Client: The target is leptin from Cyprinodontoidei, with this sequence: MDSTLVALFFLLHVLSVGTGKPLPDTKSTIEPLIKTLLVRLNAFPVIPVNPPQELEGFSSIVVALDGYNNLISENLLNVAQVKTEISRLTNDISELMDCTEKNPKPTLPVHLQQLQNEWEQDPERYVEAISMAAINGAREIVEMLQNQIHGIPSC

The starting minibinder is: SLLKVAVDEFMASLQRNADDVPVTDEGTDRFAADFLREFSKEHPMSPGTLRRYRELFADSALLYLRQQQ

Folding the sequences together gives this model.
């Protein structure tokens, strides 16, 4: 292995630190983030997710969380921390996937697709309701992740 | 918070009565208004808060019931 590859490796780690992303002990830093995020998500009202979500693999989790996060209006009270923490979580999981086995093509939950369709048809009509539904969609995905993260290989 | 309690009770009521709530703006608005009239007897709130909750509950019910279809 030559010095060029080592230099690129260190540069990549510096960029990750500069963005706040964790270094190779990522699994142990993701687990507390999940717990903190669930505490925040559980402070919001519960609206059951319908239809139930069926996801396979961490790439689907990342894409679903990002999709829900984009539907949460920045203008709602008390959402800024949730949106920031979802973005941190998706970035950390994406980094973990890059150093592990490849994942299947991601799929979106039907619930998320339905919310995206409602938003696209009338972006200003249901802002708070779509945001609340998206928060609940994200909560269920993070709960799925909490149950699965222990099985992901560490780099 | 009062919103979390109100939504939790509202969604429970909606799920019990889903077959009787028309899946329309008017049907869900009426259901939300009826719920909040009773809820506000035990949880007084400002007219502005009632308007916000009514809009949120009606819209959330409409989206929820459409997703069941």

Consultant: Every structure and binding outcome discussed here is a computational prediction, not a measurement.

Client: In the binder's first helix, Gln15 only grazes the target's Pro48. What does Q15K do?

Consultant: It is predicted to impair binding. Lys15 and the binder's Met11 both settle against Pro48, so the contacts don't explain the loss. The starting design remains the baseline.

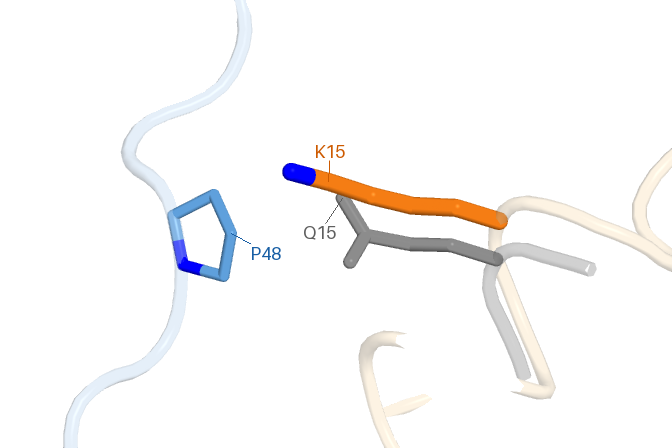
Q15K beside the target's Pro48, with the old side chain in gray, the new one in orange and target residues in blue. These views use one predicted model apiece and draw its polar contacts as dashes; a bond that most other predictions lack is treated as absent in the text.

Client: What about E55K, in the binder's third helix? Glu55 has no lasting contact with leptin.

Consultant: This mutation is predicted to improve binding, and it becomes the baseline. Lys55 donates a hydrogen bond to the backbone of leptin's Arg125, although the binder's Asp59 loses its salt bridge to that arginine. A long, flexible, positive side chain probably suits the exposed backbone better than an acid does.

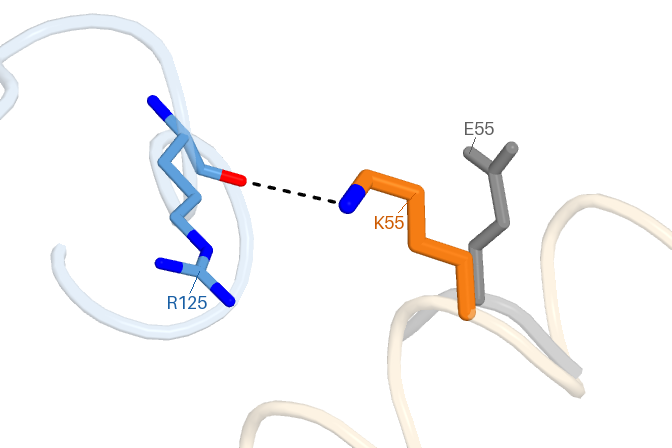
E55K with the target's Arg125.

Client: Further along that helix, Leu62 rests against the target's Tyr126. How does L62I fare?

Consultant: Predicted binding is essentially unchanged, so the baseline keeps leucine. Ile62 meets the same ring, and the binder's Arg66 gains a hydrogen bond to it. Either hydrophobic shape seems adequate here.

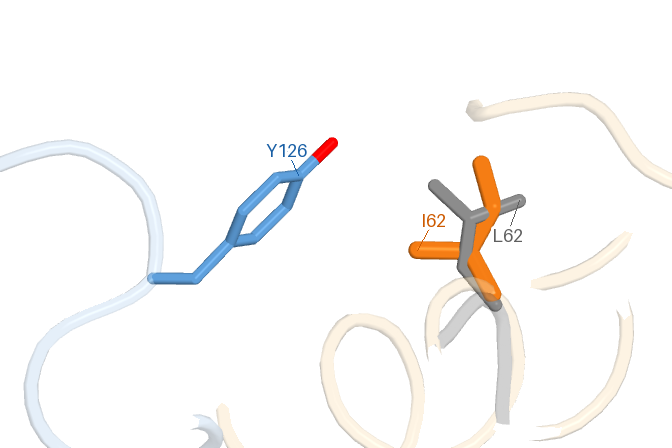
L62I with the target's Tyr126.

Client: And V7I? Val7, in the first helix, sits against Pro45 in a leptin loop.

Consultant: The variant is predicted to impair binding severely. Ile7 reaches leptin's Ile47 as well as Pro45. The binder's Asp8 gains a backbone hydrogen bond at leptin's Val46, while its Lys4 loses one at Asn42. The extra methylene may shift the helix against the loop, though these contacts hardly account for so large a loss.

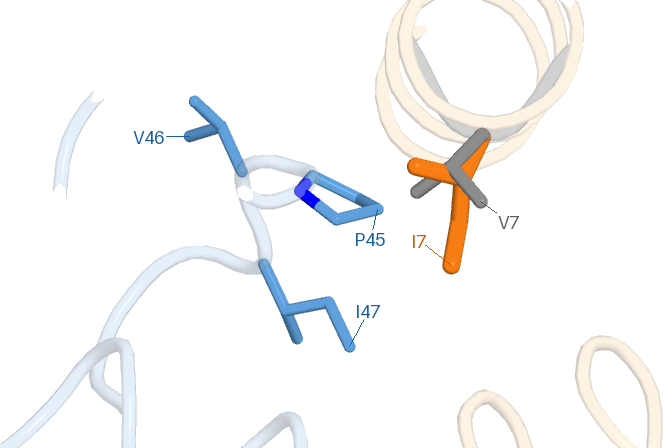
V7I with the target's Pro45, Val46 and Ile47.

Client: Take D25E/L56I. Asp25, in the binder's second helix, forms a salt bridge with leptin's Arg125, and Leu56, in the third, lies against leptin's Glu128 and Ala129.

Consultant: Together they are predicted to impair binding greatly. Glu25 keeps the bridge and adds a hydrogen bond to the target's Tyr126. Ile56 retains Glu128 but trades Ala129 for Met132, and the binder's Lys4 loses its bond to Asn42. Poorer packing is plausible, but this pair alone cannot separate the mutations.

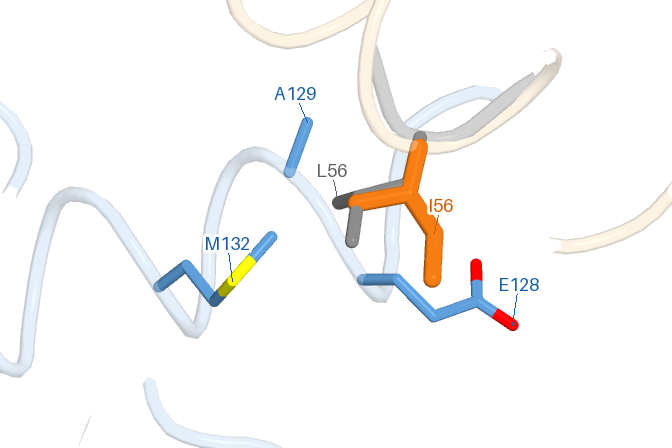
L56I with the target's Glu128, Ala129 and Met132.

Client: What if that same Leu56, against Glu128 and Ala129, changes through L56M?

Consultant: That is predicted to impair binding sharply. Met56 merely brushes Glu128, and the binder's Tyr64 leaves leptin's Pro48 as its Met11 arrives there. Slender, flexible methionine apparently covers this part of the target helix less well than forked leucine.

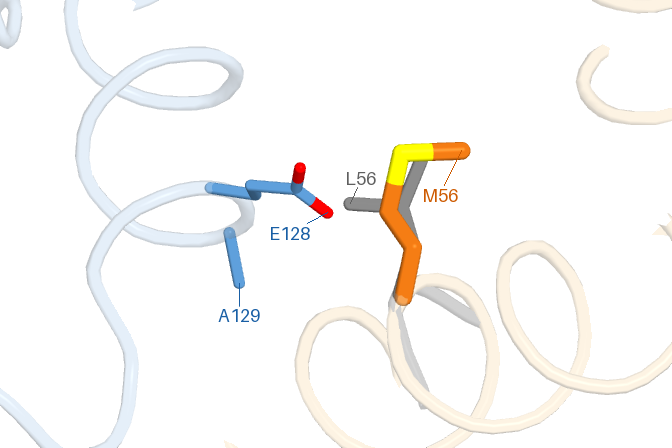
L56M with the target's Glu128 and Ala129.

Client: Leu63, also in the third helix, nestles among the target's Glu118, Tyr126, Ala129 and Ile130. What happens with L63F?

Consultant: It is predicted to impair binding heavily. No reliable bound arrangement emerges, so new contacts cannot be assigned. A rigid aromatic ring may simply be too bulky for a site enclosed by several target residues.

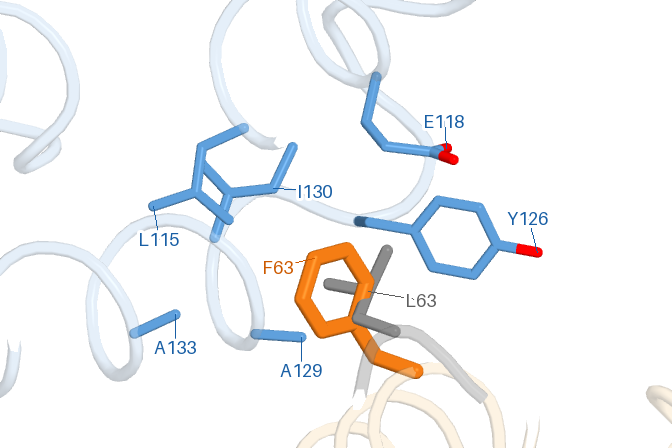
L63F with the target's Leu115, Glu118, Tyr126, Ala129, Ile130 and Ala133.

Client: How about R52N/L63M? The binder's Arg52 makes a salt bridge with leptin's Glu128, and Leu63 occupies the site just described.

Consultant: This variant, too, is predicted to impair binding severely. Asn52 finds no steady partner, while Met63 keeps Tyr126, Ala129 and Ile130 but loses Glu118. Methionine may fill the site less completely, although neither mutation is isolated here.

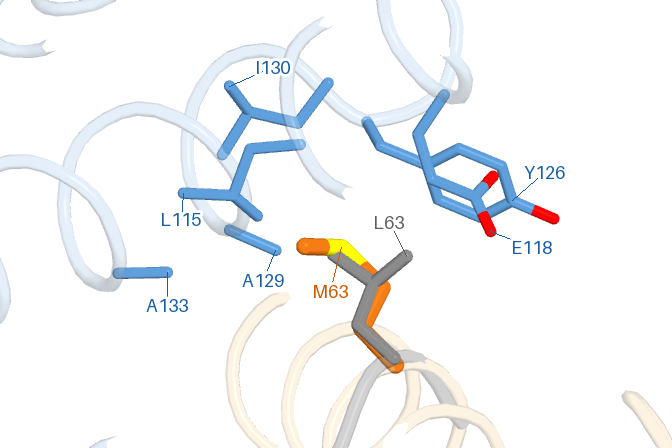
L63M with the target's Leu115, Glu118, Tyr126, Ala129, Ile130 and Ala133.

Client: Consider D25Q/S60D. Asp25 pairs with leptin's Arg125, and Ser60, in the binder's third helix, lightly touches leptin's Ile47 and Ala129.

Consultant: The combination is predicted to impair binding drastically, and the binder has no dependable placement. Aspartate would put a charge between nonpolar side chains, where giving up its surrounding water is costly. That is a likely cause, but glutamine also removes the charge at position 25, and their shares are unknown.

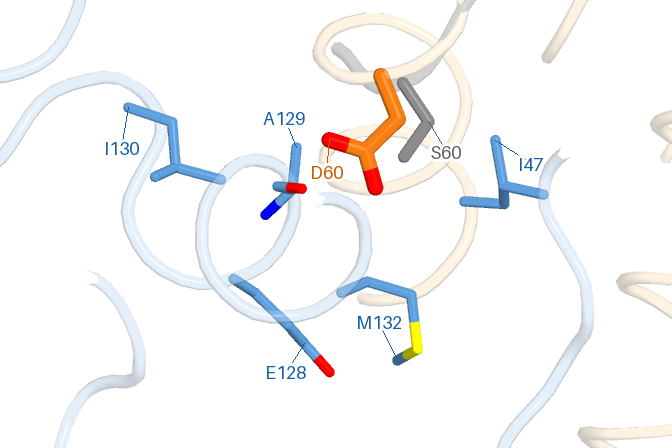
S60D, with the variant laid onto the earlier design's pose, near the target's Ile47, Glu128, Ala129, Ile130 and Met132.

Client: What does L56I do by itself, replacing the leucine that covers the target's Glu128 and Ala129?

Consultant: Alone, it is predicted to impair binding greatly, with no trustworthy pose. It could therefore account for the D25E/L56I result. Isoleucine branches nearer the backbone and methionine has no branch, so leucine's particular shape appears to matter.

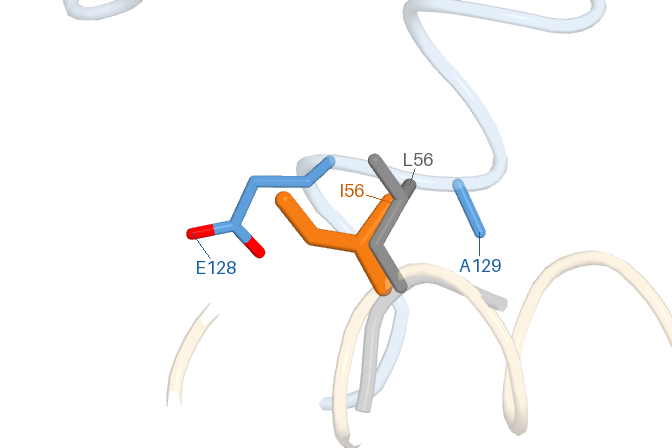
L56I with the target's Glu128 and Ala129.

Client: Near the start of the binder, Leu3 leans on leptin's Pro45. How does L3F compare?

Consultant: It is predicted to impair binding. Phe3 still meets Pro45. The binder's Lys4 gains contact with leptin's Ala43 but loses its bond to Asn42, and its Asp8 bonds to the backbone of Val46. The ring may nudge the helix, but the contacts offer no clear cause.

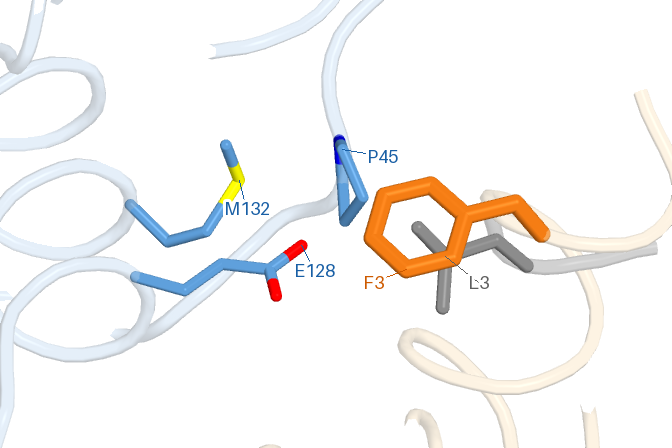
L3F with the target's Pro45, Glu128 and Met132.

Client: In the baseline, the binder's Asp59 lies against the target's Tyr126. What about D59Q?

Consultant: The mutation is predicted to impair binding. Gln59 keeps Tyr126 and hydrogen bonds to the backbone of leptin's Arg125, while the binder's Lys55 loses its bond there. The binder's Leu63 also loses Tyr126, though its Asp25 gains a hydrogen bond to that residue. The longer glutamine seems to displace useful neighboring interactions.

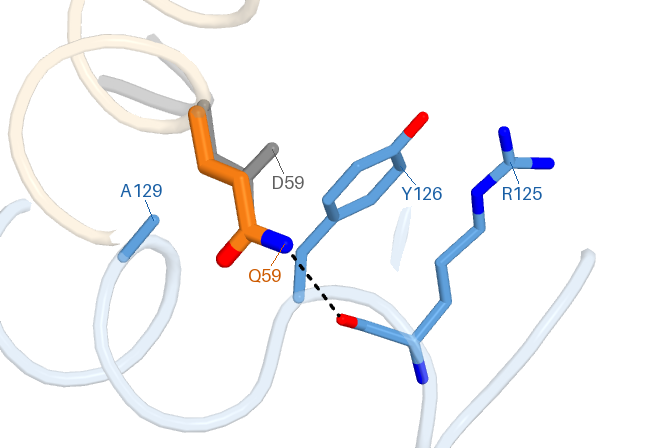
D59Q with the target's Arg125, Tyr126 and Ala129.

Client: And K55Y, at the lysine that bonds to the backbone of leptin's Arg125?

Consultant: Tyrosine is predicted to impair binding markedly, leaving no credible model of the complex. Its stiff, uncharged ring is probably a poor substitute for a flexible, positive side chain.

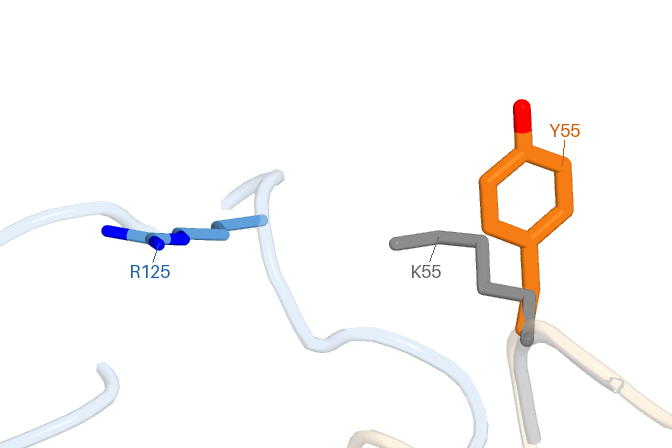
K55Y, with the variant laid onto the earlier design's pose, beside the target's Arg125.

Client: R52E reverses the charge of the binder arginine that pairs with leptin's Glu128. What follows?

Consultant: Predicted binding stays about level, and the baseline stands. Glu52 has no stable target contact. Elsewhere, the binder's Asp8 bonds to leptin's Val46 and its Met11 meets Pro48, while its Lys4 lets go of Asn42. The salt bridge looks dispensable, which points toward L63M as the likelier problem in R52N/L63M.

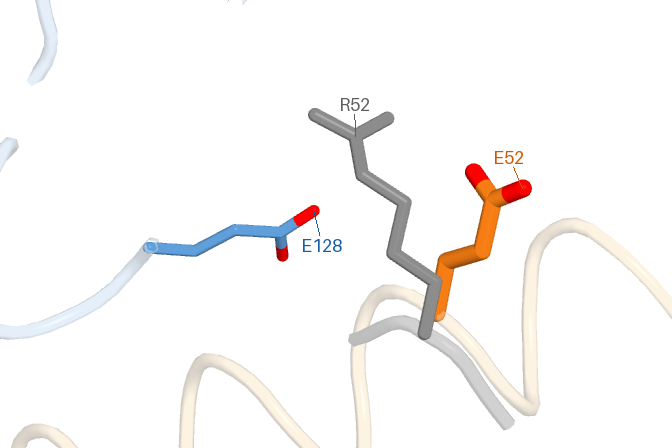
R52E with the target's Glu128.

Client: How does K41A/S60L fare? Lys41, in the binder's second helix, has no regular target contact, and Ser60 only skims leptin's Ile47 and Ala129.

Consultant: The pair is predicted to improve binding, and both mutations join E55K in the baseline. Ala41 still makes no steady contact, whereas Leu60 fits against Ile47 and Ala129. The binder's Leu3 moves from leptin's Pro45 to Met132, which its Leu56 now also reaches, and the Asp8 bond to Val46 replaces the Lys4 bond to Asn42. Filling a nonpolar gap between leptin's loop and helix is the likely benefit, although S60L is not isolated.

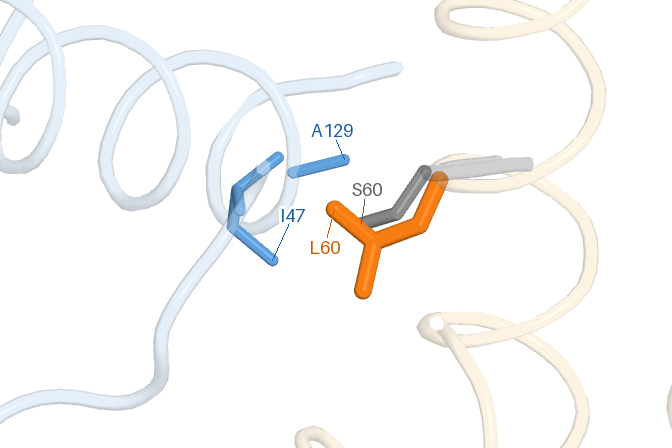
S60L with the target's Ile47 and Ala129.

Client: What about D25E/K55R? Both binder residues engage leptin's Arg125, Asp25 through a salt bridge and Lys55 through a backbone hydrogen bond.

Consultant: No real change in binding is predicted, so neither is kept. Glu25 preserves the bridge. Arg55 has no persistent target contact, but the binder's Asp59 regains its salt bridge to Arg125, which may compensate.

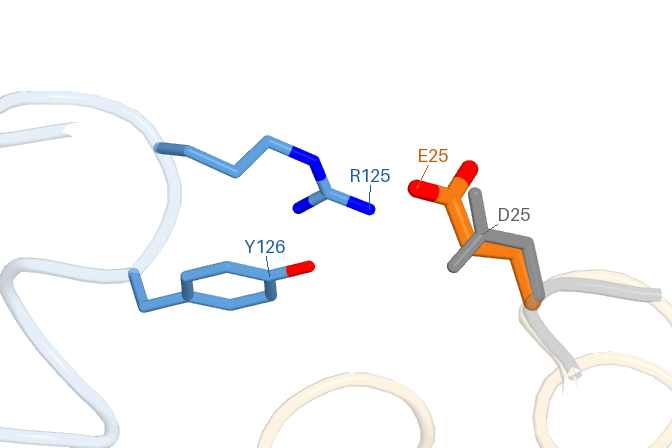
D25E with the target's Arg125 and Tyr126.

Client: And D25N/L60I, changing the binder's salt bridge partner for Arg125 and its leucine against leptin's Ile47 and Ala129?

Consultant: Binding is predicted to hold roughly steady, and the baseline stays. Asn25 only brushes the target's Arg125 and Tyr126, while Ile60 keeps both nonpolar contacts. The charge at position 25 thus seems optional, at least in this pairing, making S60D the stronger suspect in D25Q/S60D.

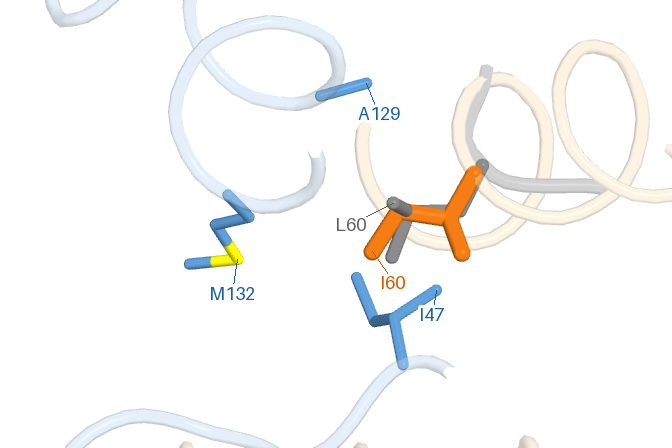
L60I with the target's Ile47, Ala129 and Met132.

Client: Near the end of the binder's third helix, Gln67 rests on the target's Gln114. What does Q67A do?

Consultant: It leaves predicted binding much the same and is not adopted. Ala67 makes only glancing contact with leptin's Asn50 and Gln114, suggesting that this polar edge contributes little.

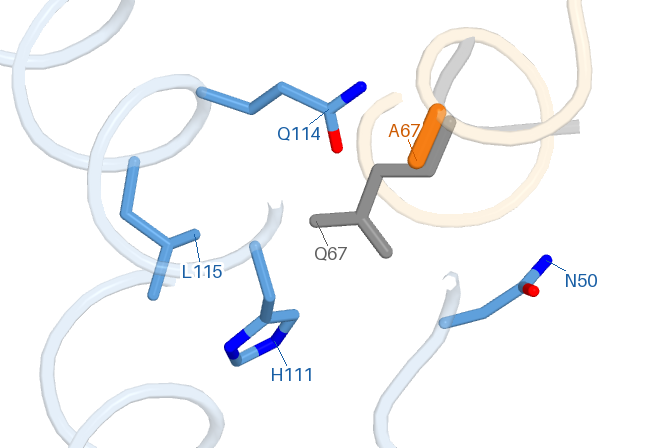
Q67A with the target's Asn50, His111, Gln114 and Leu115.

Client: Which design comes out best overall?

Consultant: The one carrying K41A/E55K/S60L. It is predicted to improve binding greatly over the start, and its interface is modelled with confidence. Its sequence is: SLLKVAVDEFMASLQRNADDVPVTDEGTDRFAADFLREFSAEHPMSPGTLRRYRKLFADLALLYLRQQQ

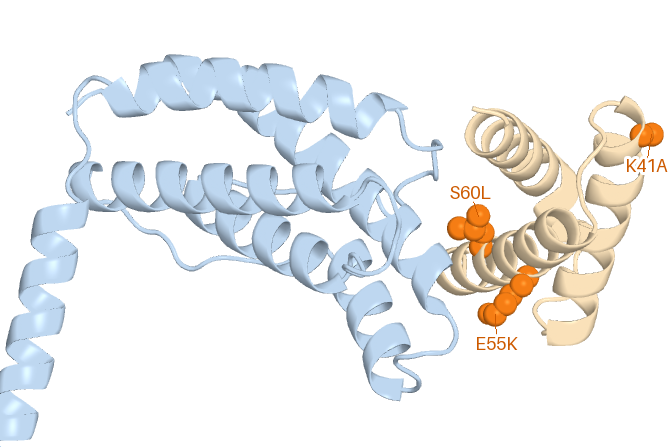
The whole final complex, with the target in pale blue, the binder in pale orange and side chains that differ from the start as orange spheres.

Client: So what does this leptin want from a binder?

Consultant: The predictions favor a closely fitted aliphatic core on the binder's third helix. Leu56 covers the target's Glu128, Ala129 and Met132, and Leu63 sits among Glu118, Tyr126, Ala129 and Ile130. Both appear to need leucine specifically. Position 60, spanning leptin's Ile47 and Ala129, seems to accept leucine or isoleucine, as does position 62 against Tyr126.

Around leptin's Arg125 and Tyr126, the predictions favor lysine at binder position 55, with arginine apparently tolerated, and aspartate over glutamine at 59. Along leptin's loop, they favor the first helix's original Val7 and Gln15, together with Leu3 beside Met132. The salt bridges from binder positions 25 and 52 and the glutamine at 67 appear less important.

They argue against aromatic rings at binder positions 3, 55 and 63, isoleucine at 7, lysine at 15, and isoleucine or methionine at 56. Less certainly, since each comes paired with another mutation, methionine at 63 and a negative charge at 60 are also best avoided.